# Reading the interface of an MshP minibinder

The target is the MSHA biogenesis protein MshP from Vibrio rotiferianus: MKLNWSNQDAVTREYLGSQAWFYAQSTTEWGLTELYPLGEVTPDISDNCTNNVNGMPPAINYGNCRLISLTCQNTNKRLDGESFFRIAALVECGSGANTVQRSQEVWVKE

The starting binder is a 79-residue miniprotein: DPRVLHGGMAEILPSDSPEARRAFLRRVRLMVELAGDNKQPLRYLLQGAARAIAQAEPGSDERRALRRAYRRLRRAIDQ

Predicted starting complex, target first:
């Protein structure tokens, strides 16, 4: 009985973790698409980061999960004529004792 | 031209290990399973795979694994 209960909890949490990871990956890829859209010759990546990604709702149905945070930041480390950007997503799945969070981040050089 | 330095689909595929490439492809199958009929997340992962392919060394095993991932994601979206 206790062993079965513990095994089911472990399987449930592993599944929820995979879900959270899946959506976090998808969210950062959505962020990349918004950061430098295909077909734009000279995108203003800093403007896109601030206005189109940071804290914005992705075009993603999260199902039984939820996006907790999405940030896009122009980092302080720069080279002349270059900028570095960080997109970070935190996704949560489940509830109560079976709540699982996963994060993903992407670093981009302009 | 912007370049992904860290993260994204390319990072799921660490270095030259055949084991890592197999694990990566297993995770892609899991992604497709987790999505079910919810194609939106898969479309963004497909774009991520395309970006990773473009950045990968031509002729590498890594690029081939990424192309396999791309095809699997494409099939799942199109079904």
């Amino acid at each position: 009985m206790k062993l079965n209960w513990s095994n089911q909890d472990a399987v449930t949490r592993e599944y929820l973790g995979s879900q959270a990871w899946f959506y976090a990956q998808s969210t950062t890829e959505w962020g990349l698409t918004e950061l430098y859209p295909l077909g734009e010759v000279t995108p203003d990546i800093s403007d896109n980061c601030t206005n189109n990604v940071n804290g914005m709702p992705p075009a993603i149905n999260y199902g039984n999960c939820r996006l907790i945070s999405l940030t896009c930041q122009n980092t302080n480390k720069r080279l002349d004529g270059e900028s570095f950007f960080r997109i970070a997503a935190l996704v949560e799945c489940g509830s109560g004792a079976n709540t699982v969070q996963r994060s993903q981040e992407v670093w981009v050089k302009e | 031209d912007p370049r992904v330095l860290h993260g994204g689909m390319a990072e799921i595929l660490p270095s030259d290990s055949p084991e890592a490439r197999r694990a990566f492809l297993r995770r892609v199958r899991l992604m497709v399973e987790l999505a079910g009929d919810n194609k939106q997340p898969l479309r963004y992962l497909l774009q991520g795979a395309a970006r990773a392919i473009a950045q990968a060394e031509p002729g590498s095993d890594e690029r081939r694994a990424l192309r396999r991932a791309y095809r699997r994601l494409r099939r799942a979206i199109d079904q």

The site includes a helical stretch of the target from Tyr15 to Thr33, nearby loops, and a strand around Trp107. The binder meets it with a short strand, two helices and their loops. All structures and binding outcomes here are computed predictions, not laboratory measurements.

Each variant is built on and compared with the template, the best design so far. Substitutions are always in the binder.

## The N-terminus and the helical face

What follows from Asp1Pro and Arg74Gln, at the N-terminus and in helix 3, where neither original residue keeps hold of the target?

Result: Predicted binding is improved, and this variant becomes the template. Pro1 grazes target Tyr36, while Gln74 makes no lasting contact. These contacts do little to explain the gain.

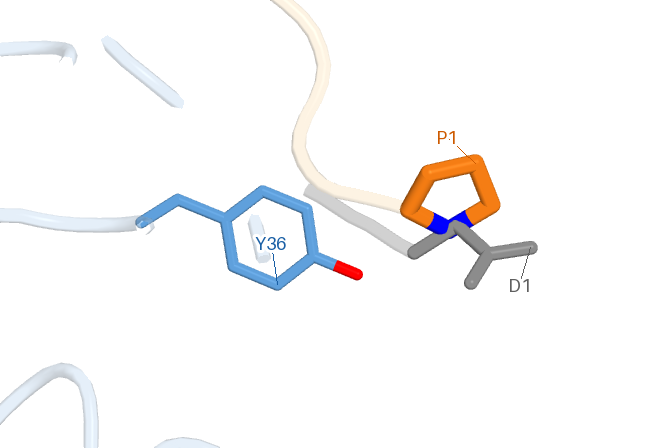
Asp1Pro beside target Tyr36, with the old side chain gray, the new one orange and the target blue. Only one of the repeated predictions is pictured each time, with dashes for its possible hydrogen bonds; the text counts only contacts that most of the models share.

Leu30 in helix 1 brushes target Ser18, and loop residue Asn38 hydrogen-bonds to target Tyr23 and the Asn61 backbone. How do Leu30Ser and Asn38Tyr fare?

Result: Predicted binding is much weaker, with no reliable placement of the binder. Tyrosine may be too long to reproduce the amide's bonds, or serine may destabilize the helix.

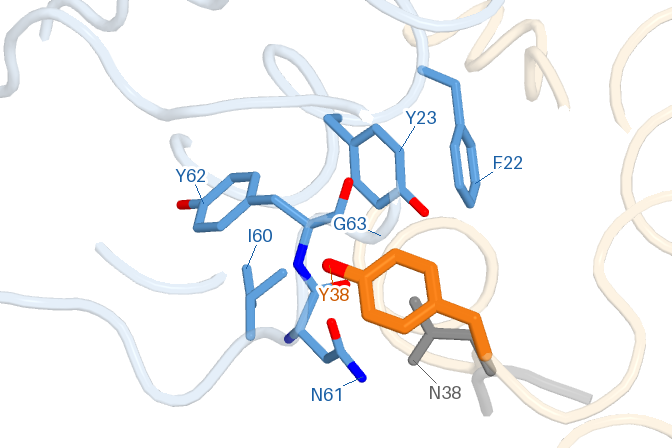
Asn38Tyr overlaid on the template's pose, near target Phe22, Tyr23 and Ile60 to Gly63.

Pro2 rests on target Tyr36 and Ile45, and Pro41 in helix 2 on Phe22 and Tyr23. Further along that helix, Arg51 touches target Leu32 and holds Glu29 by a salt bridge and a bond to its backbone. What do Pro2Trp, Pro41Phe and Arg51Trp do?

Result: Predicted affinity is far lower, and the docking is uncertain. The bulky rings may not fit, and tryptophan cannot form a salt bridge.

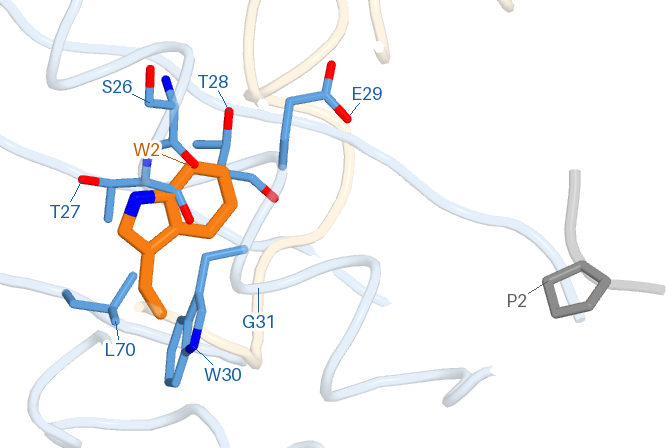
Pro2Trp overlaid on the template's pose, with target Ser26 to Gly31 and Leu70.

Leu5 pairs its backbone with target Trp107 and lies against that residue, Phe84 and Lys109. Leu42 in helix 2 meets target Phe22, and Arg51 holds Glu29. What about Leu5Met, Leu42Arg and Arg51Gln?

Result: The set is expected to hurt badly, and no credible complex emerges. Adding charge at a hydrophobic contact and removing it opposite Glu29 are both plausible causes.

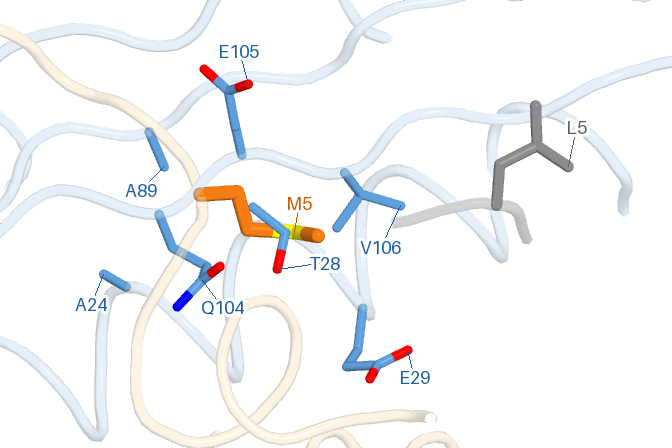
Leu5Met overlaid on the template's pose, with target Ala24, Thr28, Glu29 and Gln104 to Val106.

## The strand, its loops and the neighboring helices

Pro2 contacts target Tyr36 and Ile45, His6 pairs with and leans on Trp107, and loop residue Ile12 meets Trp21 and Gln25. How do Pro2Val, His6Ser and Ile12Leu compare?

Result: Predicted binding is essentially unchanged, so the template stays. Val2 keeps proline's partners and adds target Val108, Ser6 retains just the backbone pairing, and Leu12 retains Trp21. Strand pairing uses main-chain atoms, which probably lets a smaller side chain serve.

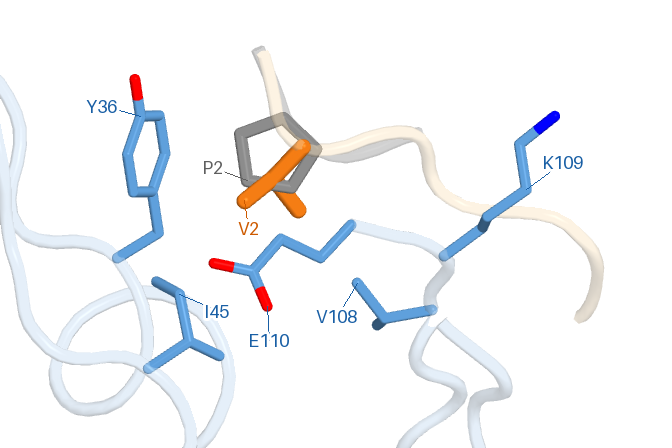
Pro2Val with target Tyr36, Ile45 and Val108 to Glu110.

Leu34 in helix 1 nestles among target Tyr15, Ser18, Gln19 and Phe22. In helix 2, Leu45 covers target Phe22, Gln25 and Ser26, and Gly48 skims Glu29. What comes of Leu34Tyr, Leu45Met and Gly48Tyr?

Result: Predicted binding is sharply reduced, and the binder's position is unresolved. The tyrosines may crowd closely fitted helices.

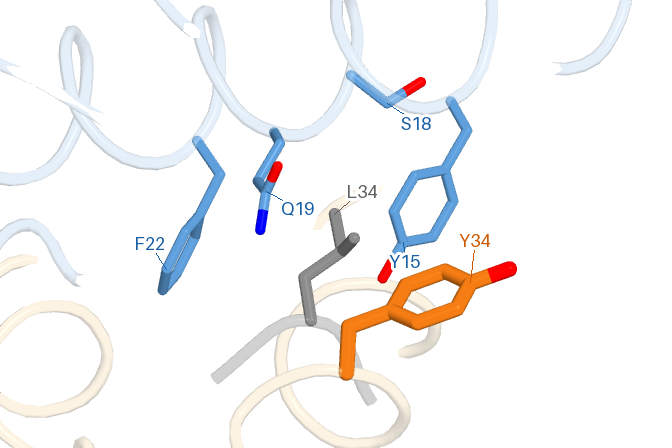
Leu34Tyr overlaid on the template's pose, among target Tyr15, Ser18, Gln19 and Phe22.

Pro2 sits on target Tyr36 and Ile45, Arg27 in helix 1 lies along Trp21, and Ile77 in helix 3 has no regular partner. What is the effect of Pro2Arg, Arg27Gln and Ile77Leu?

Result: Predicted affinity is much lower. Arg2 leaves the hydrophobic patch and only grazes target Lys109, while Gln27 still meets Trp21 and Leu77 stays uninvolved. The vacated patch may account for the drop.

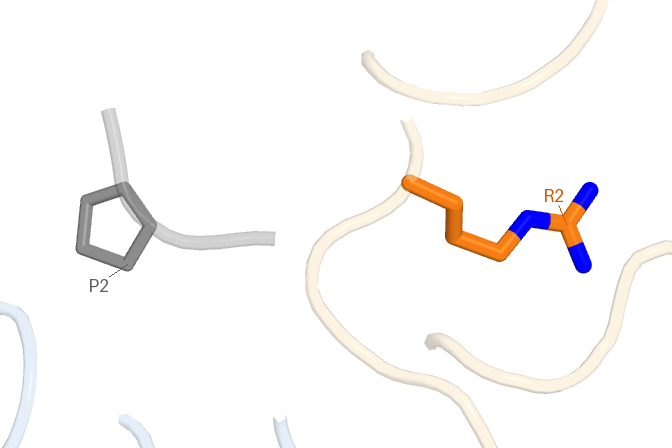
Pro2Arg, with the old binder overlaid on the new pose and no target residue near enough to draw.

Loop residue Gly8 lightly touches target Gln25, Glu29 and Val106, while Arg51 bonds to Glu29. How does Gly8Asn with Arg51Gln perform?

Result: Predicted binding is far weaker. Asn8 brushes target Gln25 and Gln104, Gln51 disengages, and binder Met9 loses its backbone bond to Glu29. Leaving that carboxylate without its partners is a likely cost.

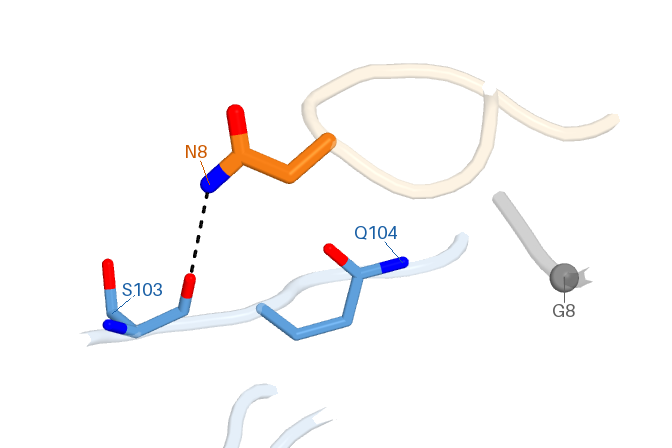
Gly8Asn near target Ser103 and Gln104, with the old binder overlaid on the new pose.

Val4 rests against target Leu32, His6 pairs with Trp107, and Gly48 skims Glu29. What happens with Val4Phe, His6Ala and Gly48Ala?

Result: Predicted binding is greatly reduced, without a dependable pose. Serine was tolerated at position 6, so crowding at 4 or 48 seems likelier than the loss of histidine.

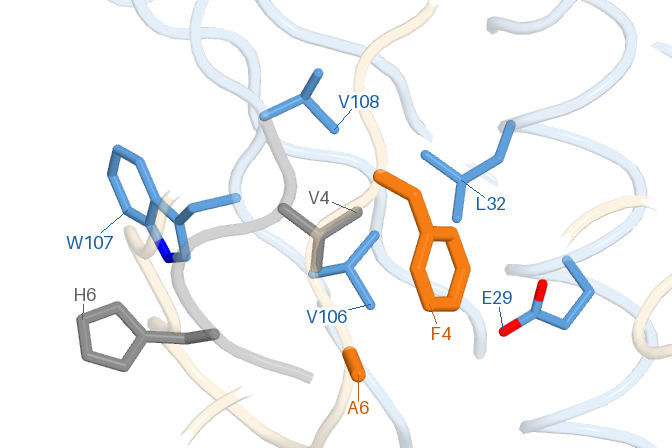
Val4Phe and His6Ala with target Glu29, Leu32 and Val106 to Val108.

His6 lies on target Trp107, Ile12 meets Trp21 and Gln25, and Glu62 in helix 3 has no persistent contact. What do His6Ser, Ile12Leu and Glu62Asn bring?

Result: Predicted affinity is higher, and these substitutions join the template. Ser6 keeps the strand pairing, Leu12 meets Trp21, and Asn62 stays off the interface. The binder's Gly8 gains a backbone bond to target Gln25, and its Gln47 settles against Thr33. A subtly better fit may be responsible, though no single substitution can be credited.

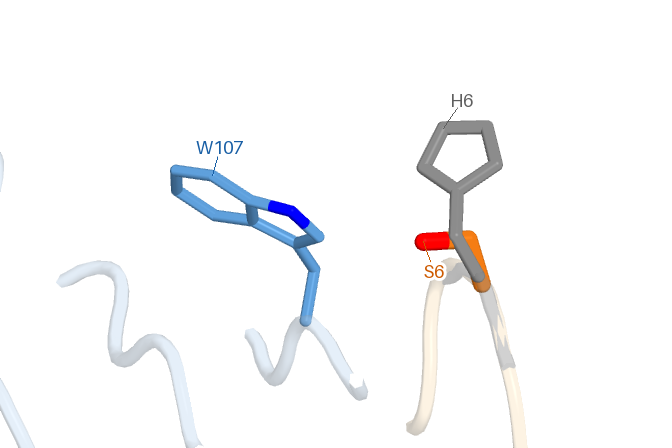
His6Ser beside target Trp107.

## Helix 2 and its surroundings

Tyr44 in helix 2 spans target Glu29, Trp30, Ala59 and Ile60, a turn from where Gly48 skims Glu29. How do Tyr44Glu and Gly48Gln fare?

Result: Predicted binding is much weaker, and no trustworthy arrangement is found. Glutamate removes a broad ring and brings negative charge near Glu29, while glutamine may lack room.

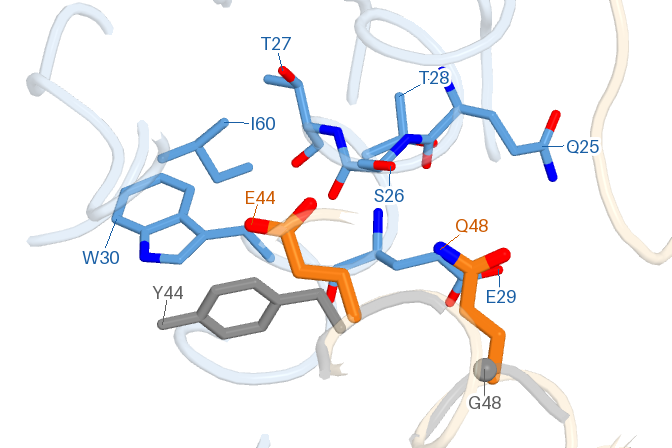
Tyr44Glu and Gly48Gln overlaid on the template's pose, near target Gln25 to Trp30 and Ile60.

Gln40 in helix 2 touches target Ile60 and hydrogen-bonds to the Asn61 backbone, while Gly48 faces Glu29. What follows from Gln40Ile and Gly48Glu?

Result: Predicted affinity is far lower. Ile40 loses the bond and only brushes target Ala59 and Ile60. Glu48 presses against Glu29 and makes a backbone bond, but brings like charges together. The binder's Gly8 and Met9 lose their bonds, and its Leu34 leaves target Phe22. Crowding and repulsion may have shifted the binder.

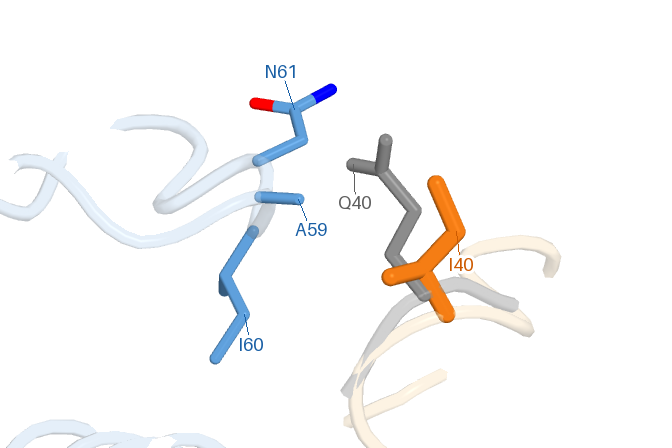
Gln40Ile with target Ala59, Ile60 and Asn61.

Arg3 pairs its backbone with target Lys109, Gln40 bonds to Asn61, and Leu42 meets Phe22. What about Arg3Pro, Gln40Ile and Leu42Ile?

Result: Predicted binding is reduced. Ile40 and Ile42 contact target Ile60 and Phe22 respectively, but the bonds to Lys109 and Asn61 disappear. Binder Leu5 gains target Val108, while Gln47 loosens against Thr33. The missing bonds probably matter: proline has no backbone NH, and isoleucine no polar side chain.

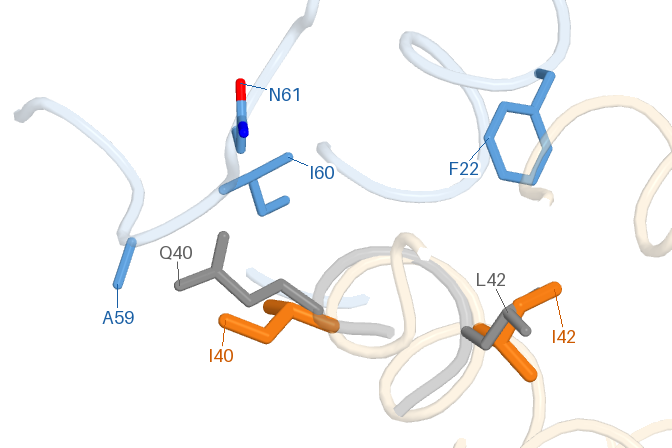
Gln40Ile and Leu42Ile with target Phe22 and Ala59 to Asn61.

Val4 contacts target Leu32, loop residue Gly7 grazes Glu105 and Val106, and Gln47 in helix 2 touches and hydrogen-bonds to Thr33. What do Val4Ile, Gly7Tyr and Gln47Arg do?

Result: The combination is expected to hurt greatly. Ile4, Tyr7 and Arg47 make only glancing contacts, and binder Gln40 loses target Ile60 and Asn61. The larger side chains may keep the binder from seating.

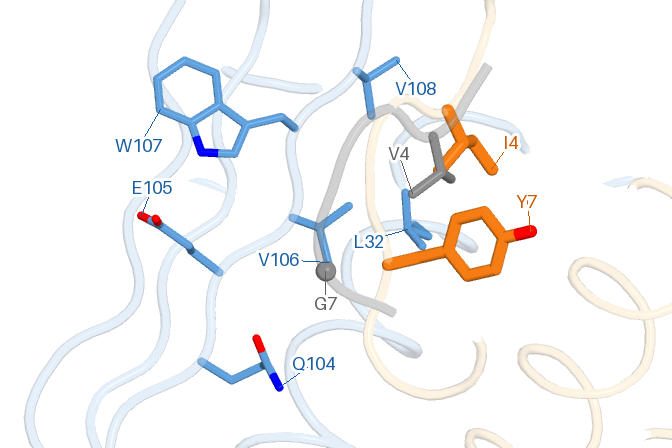
Val4Ile and Gly7Tyr with target Leu32 and Gln104 to Val108.

Ala35 in helix 1 sits against target Phe22, and Gln47 bonds to Thr33. How do Ala35Ile and Gln47His compare?

Result: Predicted binding is far weaker. Ile35 meets target Tyr23 instead, and His47 merely brushes Glu29 and Thr33. Binder Tyr44 gains target Ser26, but the binder's Gly8, Met9 and Arg51 lose hydrogen bonds, suggesting that the whole face has shifted.

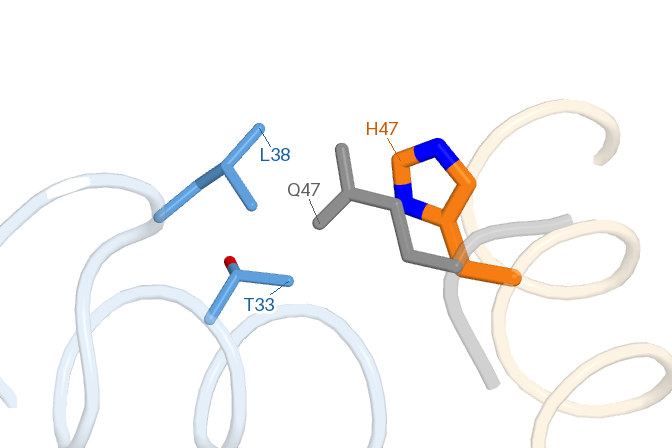
Gln47His near target Thr33 and Leu38.

Met31 in helix 1 covers target Trp21 and Phe22, and Gln47 bonds to Thr33. What comes of Met31Phe and Gln47Leu?

Result: Predicted affinity is about the same, and the template is retained. Phe31 keeps both aromatic partners, and Leu47 rests on Thr33 without a hydrogen bond. That bond appears dispensable, unless phenylalanine offsets its loss.

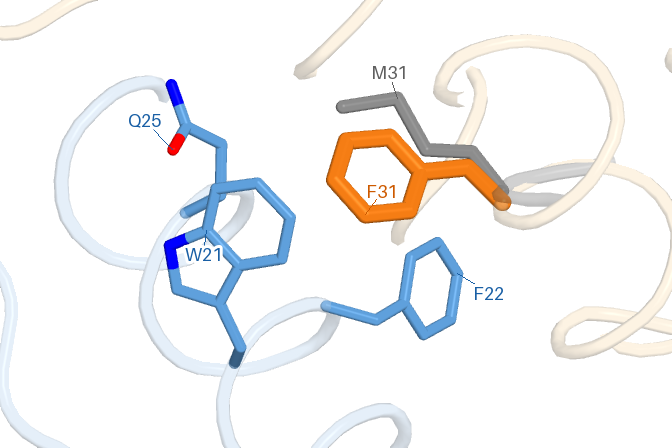
Met31Phe with target Trp21, Phe22 and Gln25.

Leu42 meets target Phe22, and Tyr44 spans Glu29, Trp30, Ala59 and Ile60. What is the effect of Leu42Phe and Tyr44Arg?

Result: Predicted binding is greatly reduced. Phe42 stays on Phe22, but Arg44 keeps only Trp30. The binder's Leu30 and Asn38 gain contacts, while its Pro2, Leu34 and Gln40 lose target Ile45, Phe22 and Ile60 respectively. A flexible, charged chain probably fills this space less well than a ring.

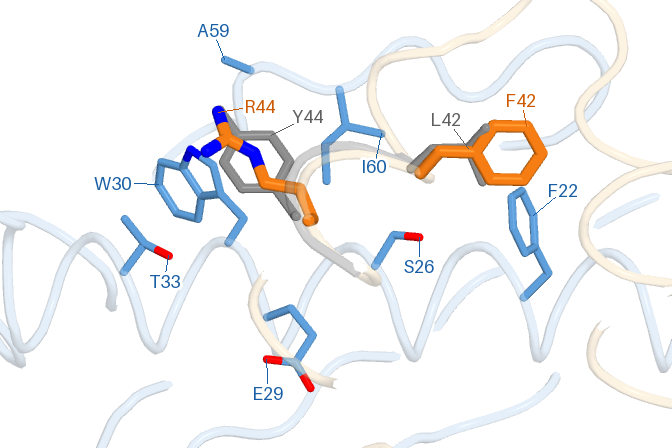
Tyr44Arg and Leu42Phe with target Phe22, Ser26, Glu29, Trp30, Thr33, Ala59 and Ile60.

## The whole interface

The best design carries Asp1Pro, His6Ser, Ile12Leu, Glu62Asn and Arg74Gln. Its interface is modelled with confidence, and its predicted binding is much stronger than at the start.

Its sequence is: PPRVLSGGMAELLPSDSPEARRAFLRRVRLMVELAGDNKQPLRYLLQGAARAIAQAEPGSDNRRALRRAYRRLQRAIDQ

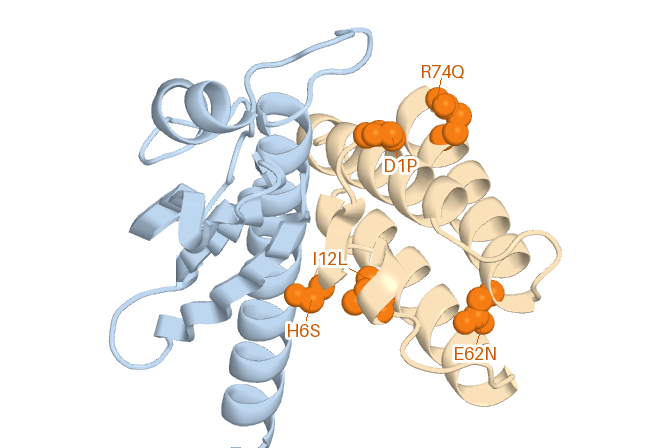
The final complex, with the target pale blue, the binder pale orange and side chains that differ from the start as orange spheres.

Because substitutions came in groups, preferences at single positions remain inferences. The predictions favor a binder strand whose positions 3, 5 and 6 pair with target Lys109 and Trp107, with serine sufficient at 6. Nearby, they favor compact nonpolar residues: proline or valine at 2, and valine at 4.

The target's patch around Trp21 and Phe22 suits hydrophobic binder residues: Leu12, Met31 or Phe31, Leu34, Ala35, Pro41, Leu42 and Leu45. The predictions also favor binder Tyr44 across target Trp30 and Ile60, amides at 38 and 40 reaching the Asn61 backbone, glutamine or leucine at 47 against Thr33, and Arg51 opposite Glu29.

They argue against proline at binder position 3, charge at 44, removing the positive charge at 51, and replacing the glycines at 7, 8 and especially 48, where the binder passes close to target Glu29.